The target was bacterial acylphosphatase.

Target sequence: MEARAEIIVNGLVQGVGFRYFVYREAQSLGLNGFVKNLYTGEVLTVVEGDKALIEELIKKIKIGPMHASVKNCFVNWQETKNEFDDFNIR

Starting nanobody, numbered sequentially along the chain: EVQLVESGGGLVQPGGSLTLSCAASGFTFSSNIMAWYRQAPGKKRELVAGIAIGGGIMYMDSVKGRFTISRDNAKNSVYLQMNSLRAEDTAVYYCARVLTLESLLTGAGHWGQGTLVTVSS

Backbone model:
Amino acid sequence: MEARAEIIVNGLVQGVGFRYFVYREAQSLGLNGFVKNLYTGEVLTVVEGDKALIEELIKKIKIGPMHASVKNCFVNWQETKNEFDDFNIR
Amino acid sequence: EVQLVESGGGLVQPGGSLTLSCAASGFTFSSNIMAWYRQAPGKKRELVAGIAIGGGIMYMDSVKGRFTISRDNAKNSVYLQMNSLRAEDTAVYYCARVLTLESLLTGAGHWGQGTLVTVSS
């Protein structure tokens, strides 16, 4: 089932390789979209693909890379827009 | 036309409780992020709580554990239960509808008229 999610994490999530971590996990799962740092300190992931695979990505994001500390993870599910052909760091 | 009508504000003593309500119309309520923001005199507006499609909930740190946001999609309504109120919670509280999580954080959405909450001895 195709879906779209916006995922925001806060905590110690910038400057710790978080965006590259998400990029690698999303590529491994065959998901499309992007990840970026927000100026207020959060990391935003926007992702489209199979809902079950997005759920797996969310589990990975809640863990984060070795030096990250994810305090909260907020997920907003949407209808897919099919607007991405790859997954990028922005 | 998007319409958001807040109610339930008033004067309350520190440690007291209030329930804010917001009635929404003019959009598909169940398909939108709903939020409460507040603005104290002389301060900029700040996010208090947000509730996403699929049940994700975000609170500002100072209200976590004291406030509860909820929604009733059948009644097109969103609520804010406020407990253990403090003087610093005094503000006009606004119900809002936003389209994305980024807009939730920036406050770029549609707003109601607001309801005043005063916490004073």

Every structure and effect on binding here is a computed prediction, presumably a reasonable guess, but none was measured.

Once I to T at position 57, M to K at position 58 and T to L at position 106 were introduced, the nanobody was predicted to bind about as well as before. In CDR2, K58 lay against the target's F74 as methionine had, probably using the hydrocarbon part of its side chain, and position 57 still only grazed that ring. In CDR3, L106 reached the target's Y39 and E102 met its L44. With no net gain, the starting sequence remained the baseline.

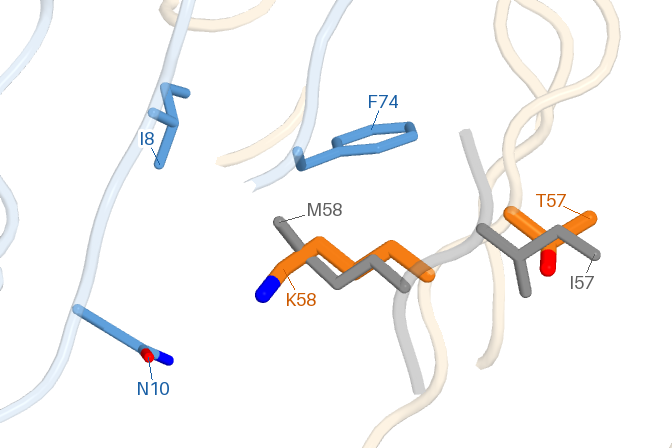
M to K at position 58 and I to T at position 57, with old side chains in gray, new ones in orange and the target's I8, N10 and F74 in blue. The close-ups each come from a single predicted structure, whose polar contacts are dashed; some don't hold up in repeat predictions, and the text doesn't count them.

On its own, T to L at position 106 left predicted binding essentially unchanged. The threonine had no lasting contact, and the leucine only brushed the target's Y39, while the binder's A52 and L104 stopped packing against the target's F74. The change was not kept.

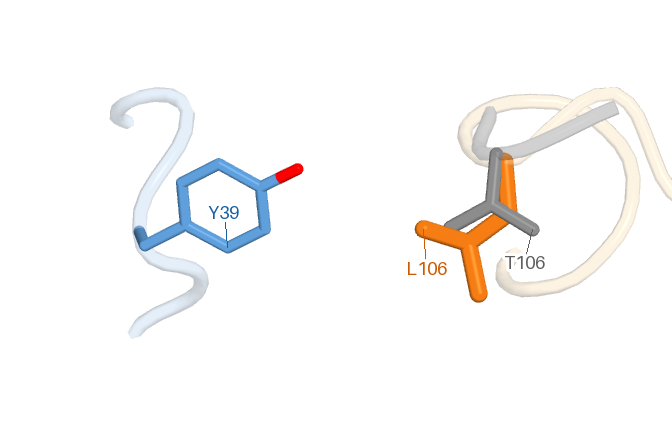
T to L at position 106, beside the target's Y39.

When G to N at position 56 and I to P at position 57 were introduced, the modelled complex was weaker. Both original residues had skimmed the target's F74, with G56 also near its V75, but the variant could not be placed reliably. Replacing a flexible glycine and adding a rigid proline may have distorted CDR2.

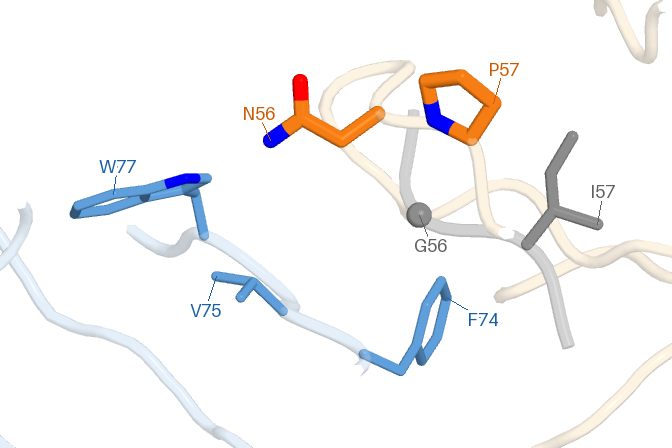
G to N at position 56 and I to P at position 57, with the target's F74, V75 and W77.

With I to V at position 33, G to E at position 54 and L to M at position 105, the nanobody became a tighter binder in the prediction. V33 in CDR1 kept the isoleucine's contact with the target's N76 and added F74, and E54 came just within reach of the target's W77. Position 105 shifted from the target's I8 to its E42. Elsewhere, the binder's E102 gained the target's L44, while L101 in CDR3 lost its backbone hydrogen bond to the target's E6 and its contact with N76. No single change could take the credit, and all three entered the baseline.

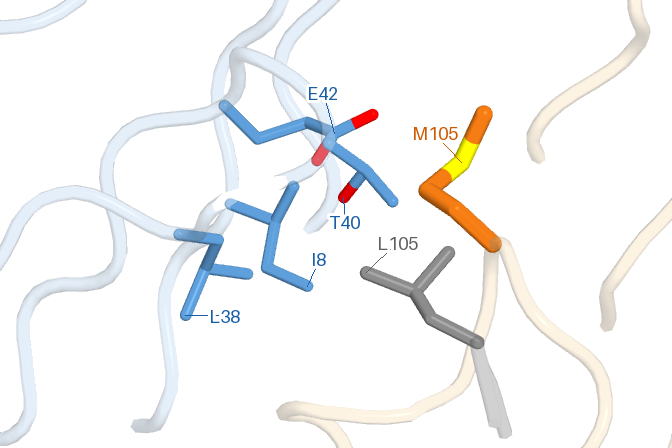
L to M at position 105, among the target's I8, L38, T40 and E42.

Changing E to G at position 54 and L to Y at position 101 greatly weakened predicted binding, leaving no dependable binding mode. The first change removed only a faint contact with the target's W77. L101, however, had nestled among the target's E6, I8 and F74, so a bulky ring fitting poorly there seemed the likelier cause.

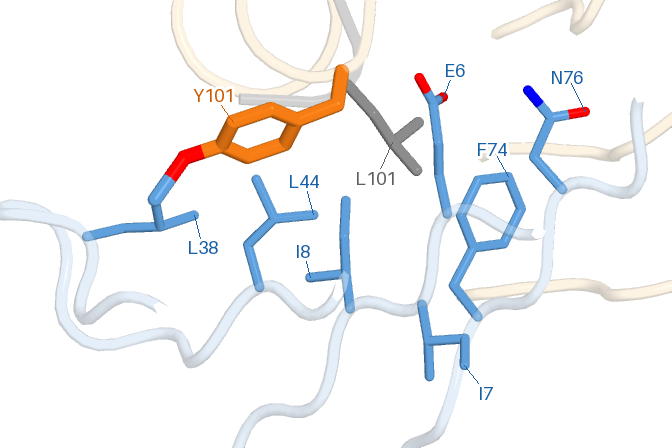
L to Y at position 101, with target residues including E6, I8, F74 and N76.

When A to L at position 52 and G to Y at position 56 were introduced, the predicted complex was weaker, and the nanobody docked differently. A52 had rested on the target's F74 and N76, whereas L52 found no stable partner. Y56 made far more contact than the glycine, lying against the target's N10, E42 and F74 and hydrogen bonding to E42. Those new contacts apparently did not make up for losing the original arrangement.

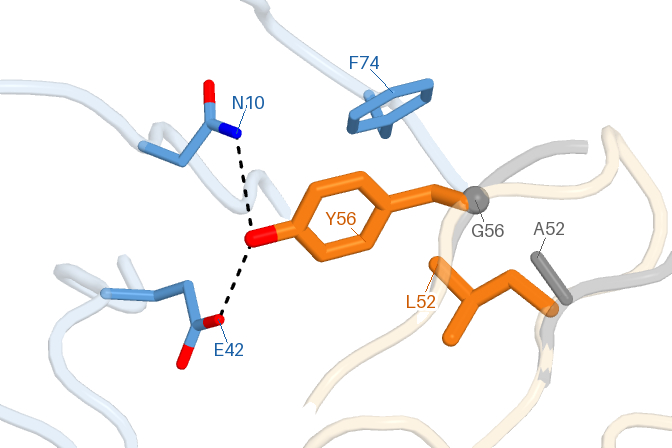
G to Y at position 56 and A to L at position 52 near the target's N10, E42 and F74, with the old binder laid onto the new pose.

Once G to M at position 56 and L to R at position 101 were in place, the nanobody was predicted to be a much weaker binder, with no clear placement. G56 had sat at the edge of the target's F74 and V75, and L101 against its E6, I8 and F74. Arginine might look like a partner for that glutamate, but burying a charge beside isoleucine and phenylalanine is usually costly. The methionine may also have crowded CDR2.

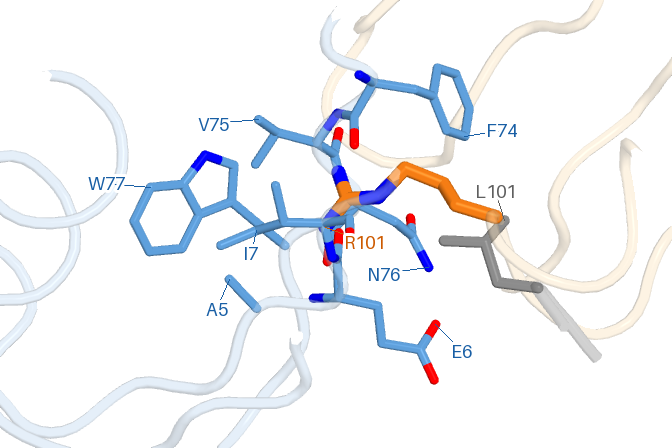
L to R at position 101, laid onto the earlier design's pose, near the target's E6, F74 and N76.

Changing L to R at position 99 and T to L at position 106 strengthened predicted binding, and both were carried forward. L99 had made no regular contact, while R99 lightly touched the target's polar E6, N76 and Q78. L106 settled against the target's Y39, which the threonine had only grazed. The binder's L101 recovered its backbone hydrogen bond to the target's E6 and its packing on N76. The binder's M105 also gained the target's I8, though V33 lost the target's F74. Since L106 alone had been neutral earlier, the gain may have depended on R99 or on the altered baseline.

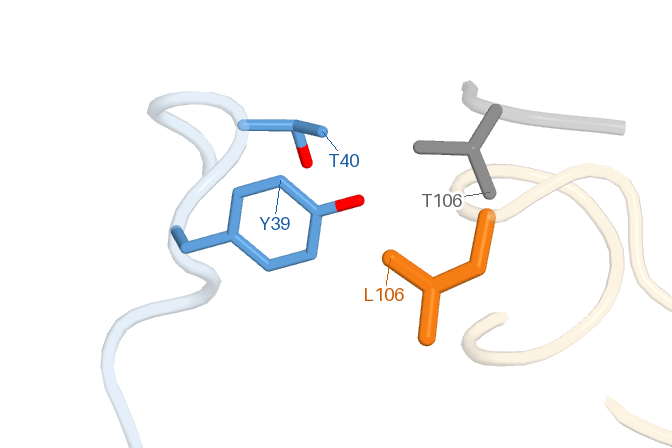
T to L at position 106, beside the target's Y39 and T40.

When I to L at position 53, E to W at position 102 and L to F at position 106 were combined, the computed complex was far weaker and its geometry uncertain. I53 had lightly touched the target's N76 and W77, and L106 had leaned on its Y39. E102 had the most to lose, with a salt bridge to the target's K36 and packing against L38 and L44. Tryptophan cannot form that charge pair, which plausibly contributed.

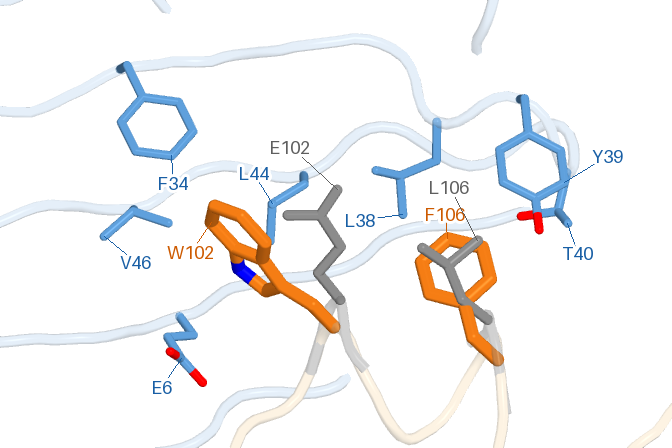
E to W at position 102 and L to F at position 106, with target residues including L38, Y39 and L44.

With G to R at position 50, L to F at position 101 and L to I at position 106, the nanobody became a far weaker predicted binder that could not be docked convincingly. G50 had lain just beside the target's F74, L101 among its E6, I8, F74 and N76, and L106 on its Y39. Both the arginine and the phenylalanine added bulk near the target's F74, where there may have been no room.

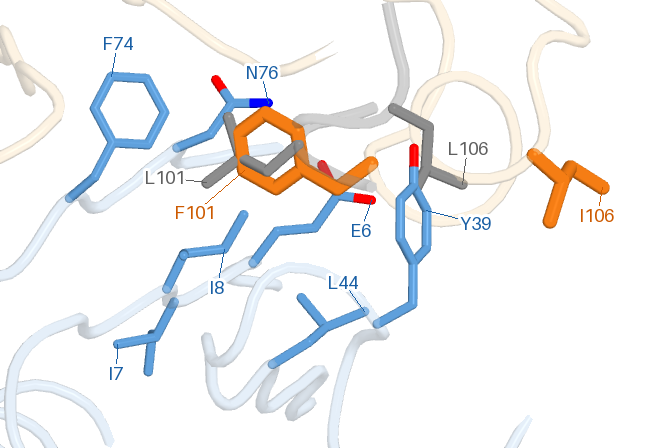
L to F at position 101 and L to I at position 106, with target residues including I8, Y39 and F74.

Changing only A to Q at position 52 sharply weakened predicted binding and left no reliable model of the complex. The alanine's methyl group had fitted against the target's F74 and N76. Because this change came alone, the loss belonged to position 52, most likely because the space was too tight for a longer side chain.

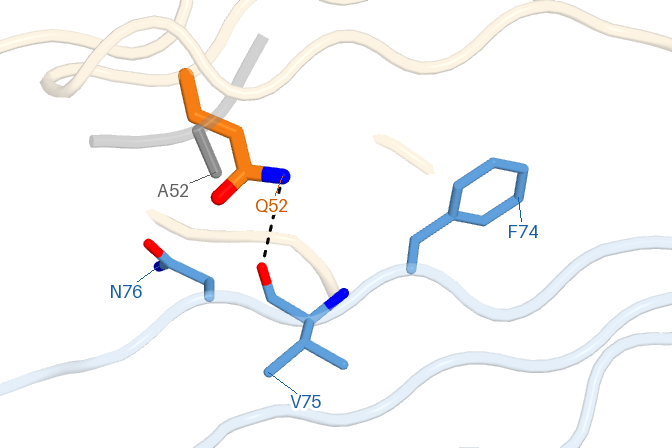
A to Q at position 52, beside the target's F74, V75 and N76.

When I to V at position 51 and L to A at position 104 were introduced, the predicted complex was much weaker, with no well-defined orientation. I51 had scarcely met the target's F74, but L104 had pressed against it. Both changes removed hydrophobic bulk, and shortening the leucine probably uncovered part of that ring.

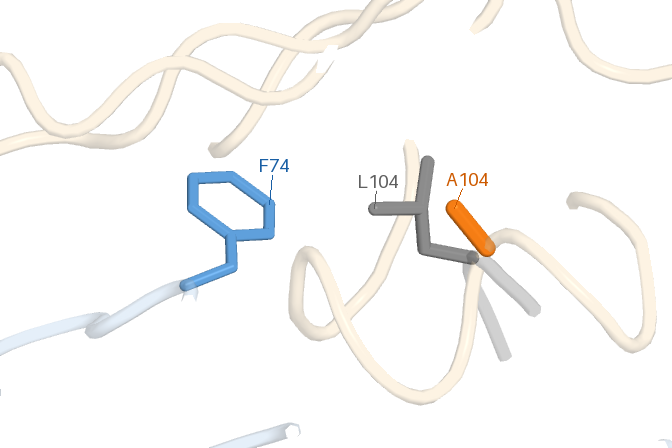
L to A at position 104, laid onto the earlier design's pose, beside the target's F74.

Once G to A at position 56 and I to T at position 57 were introduced, the nanobody was predicted to be a much tighter binder, and this design became the baseline. A56 packed against the target's F74, which glycine had only skimmed, while T57 stayed as peripheral as the isoleucine. The binder's I53 also gained packing and a backbone hydrogen bond with the target's N76. The added methyl group may have filled a small gap and steadied the loop, though a contribution from the threonine could not be excluded.

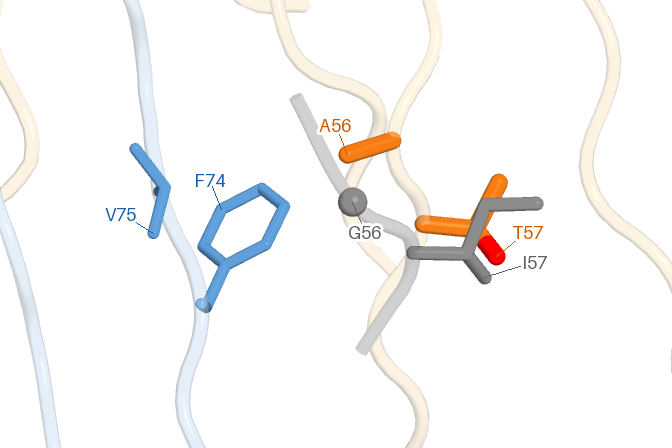
G to A at position 56 and I to T at position 57, with the target's F74 and V75.

Changing E to G at position 54, A to G at position 56 and M to I at position 105 greatly weakened modelled binding. I105 met the same target residues as the methionine, namely I8, L38 and E42, so the visible losses were in CDR2. There, position 54 lost its light touch on the target's W77, position 56 loosened from its F74, and I53 stopped packing against its N76. The two glycines probably left the loop more mobile and less snug.

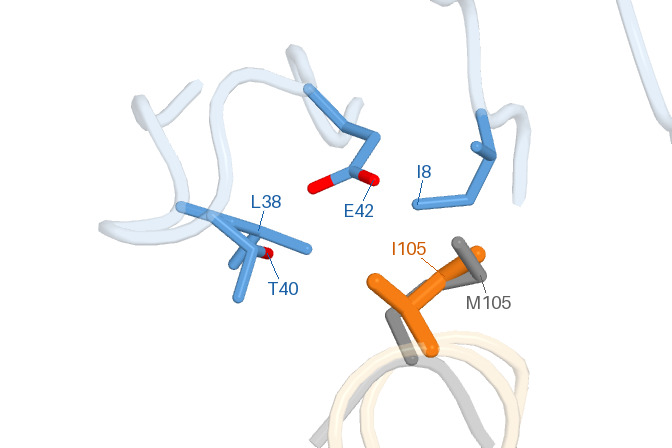
M to I at position 105, among the target's I8, L38, T40 and E42.

When A to N at position 52 and L to K at position 101 were introduced, the complex was predicted to be far weaker, and its arrangement was unresolved. Both original residues had rested on the target's F74 and N76, with L101 also covering its E6 and I8. Either a larger polar group in the alanine's space or a charge in the leucine's could have accounted for the loss.

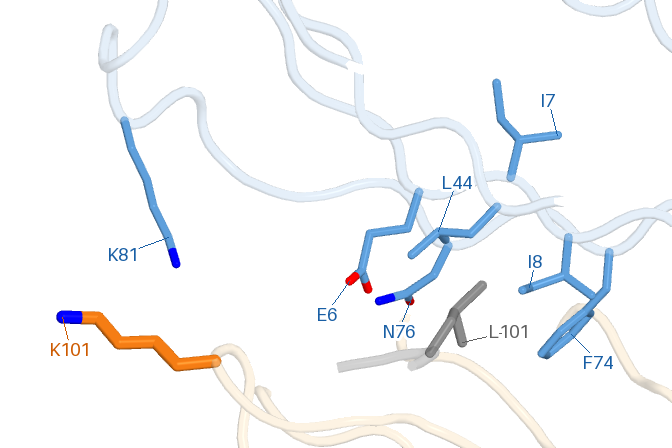
L to K at position 101, laid onto the earlier design's pose, near the target's E6, I8, F74 and N76.

With S to E at position 103, the nanobody became a tighter predicted binder, and the change joined the baseline. Neither serine nor glutamate made a persistent contact with the target. Elsewhere, the binder's V33 gained packing against the target's N76, and its E102 lost the target's L44. These shifts did not clearly explain the gain.

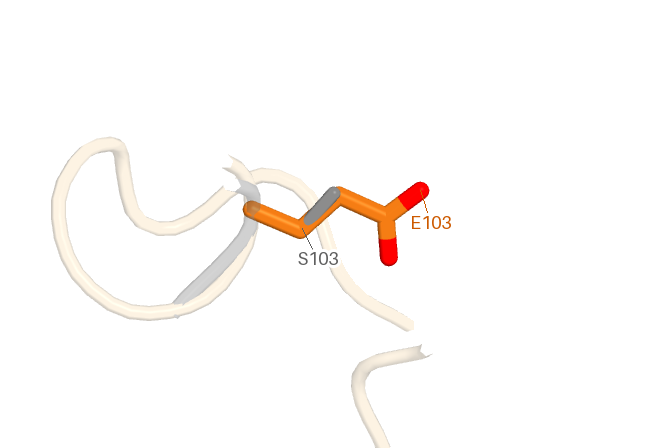
S to E at position 103, with no target residue close enough to be drawn.

Changing A to L at position 52 and L to F at position 101 severely weakened predicted binding, and no trustworthy placement emerged. The alanine and leucine had shared the target's F74 and N76, and the backbone of L101 had hydrogen bonded to the target's E6. Both replacements were hydrophobic, which suggested that size and shape mattered here as well as polarity.

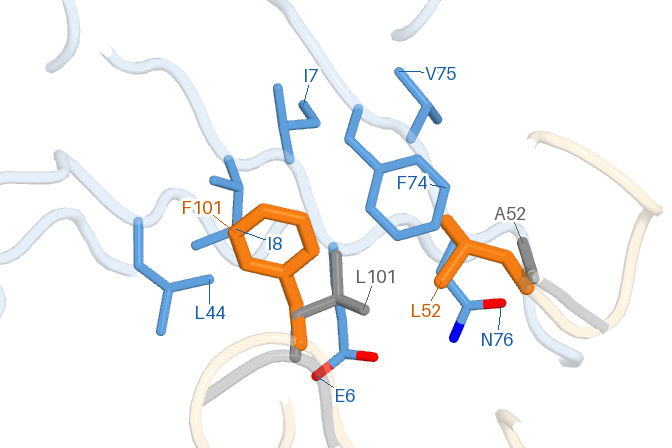
L to F at position 101 and A to L at position 52, laid onto the earlier design's pose, near the target's E6, I8, F74 and N76.

When M to W at position 58 and L to N at position 101 were introduced, the computed complex was much weaker and had no settled geometry. M58 had lain along the target's F74, and L101 across its E6, I8, F74 and N76. Asparagine is close to leucine in size but a poor substitute for its nonpolar surface, and the rigid tryptophan may not have fitted where methionine did.

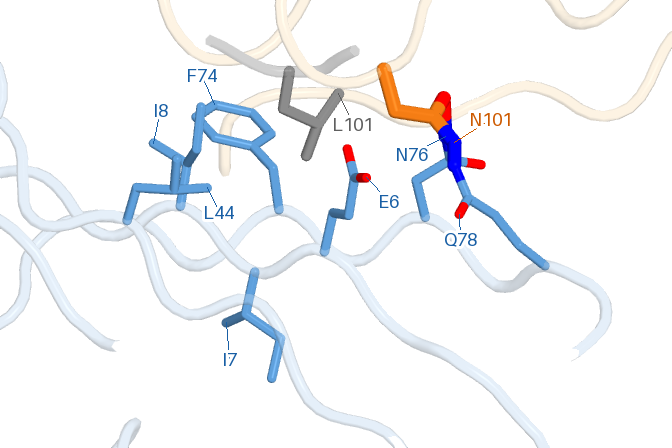
L to N at position 101, with target residues including E6, I8, F74 and N76.

The best design overall was the baseline reached with S to E at position 103, and it was predicted to bind far better than the start, through a confidently modelled interface. It carried V33, E54, A56, T57, R99, E103, M105 and L106.

Final sequence: EVQLVESGGGLVQPGGSLTLSCAASGFTFSSNVMAWYRQAPGKKRELVAGIAIEGATMYMDSVKGRFTISRDNAKNSVYLQMNSLRAEDTAVYYCARVRTLEELMLGAGHWGQGTLVTVSS

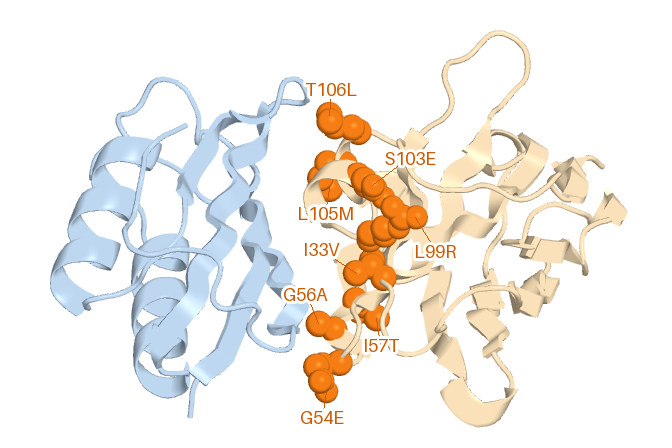
The whole final complex, with the target in pale blue, the binder in pale orange and side chains that differ from the start as orange spheres.

The predictions favored a binder that fitted closely around the target's F74 and N76 and reached across the strands to its E6 and I8. On the binder, that meant small alanines at positions 52 and 56, leucines at 101 and 104, and support from V33 and a long, flexible M58. Backbone hydrogen bonds ran from the binder's I53 to the target's N76 and from the binder's L101 to the target's E6.

Around that core, the favored design kept salt bridges from the binder's E102 and D61 to the target's K36 and K71, respectively, and a hydrogen bond from the binder's K64 to the target's N72. Its M105 covered the target's I8, L38 and E42, its E54 rested on the target's W77, and its E103 helped without any steady contact.

The predictions argued most directly against enlarging binder position 52. Every design with an aromatic, charged or polar replacement for L101 also fared much worse, though each carried other changes. With that same caveat, they disfavored large side chains at 56, a return to glycine at 54 and 56, proline at 57, loss of the acid at 102 and a shorter side chain at 104.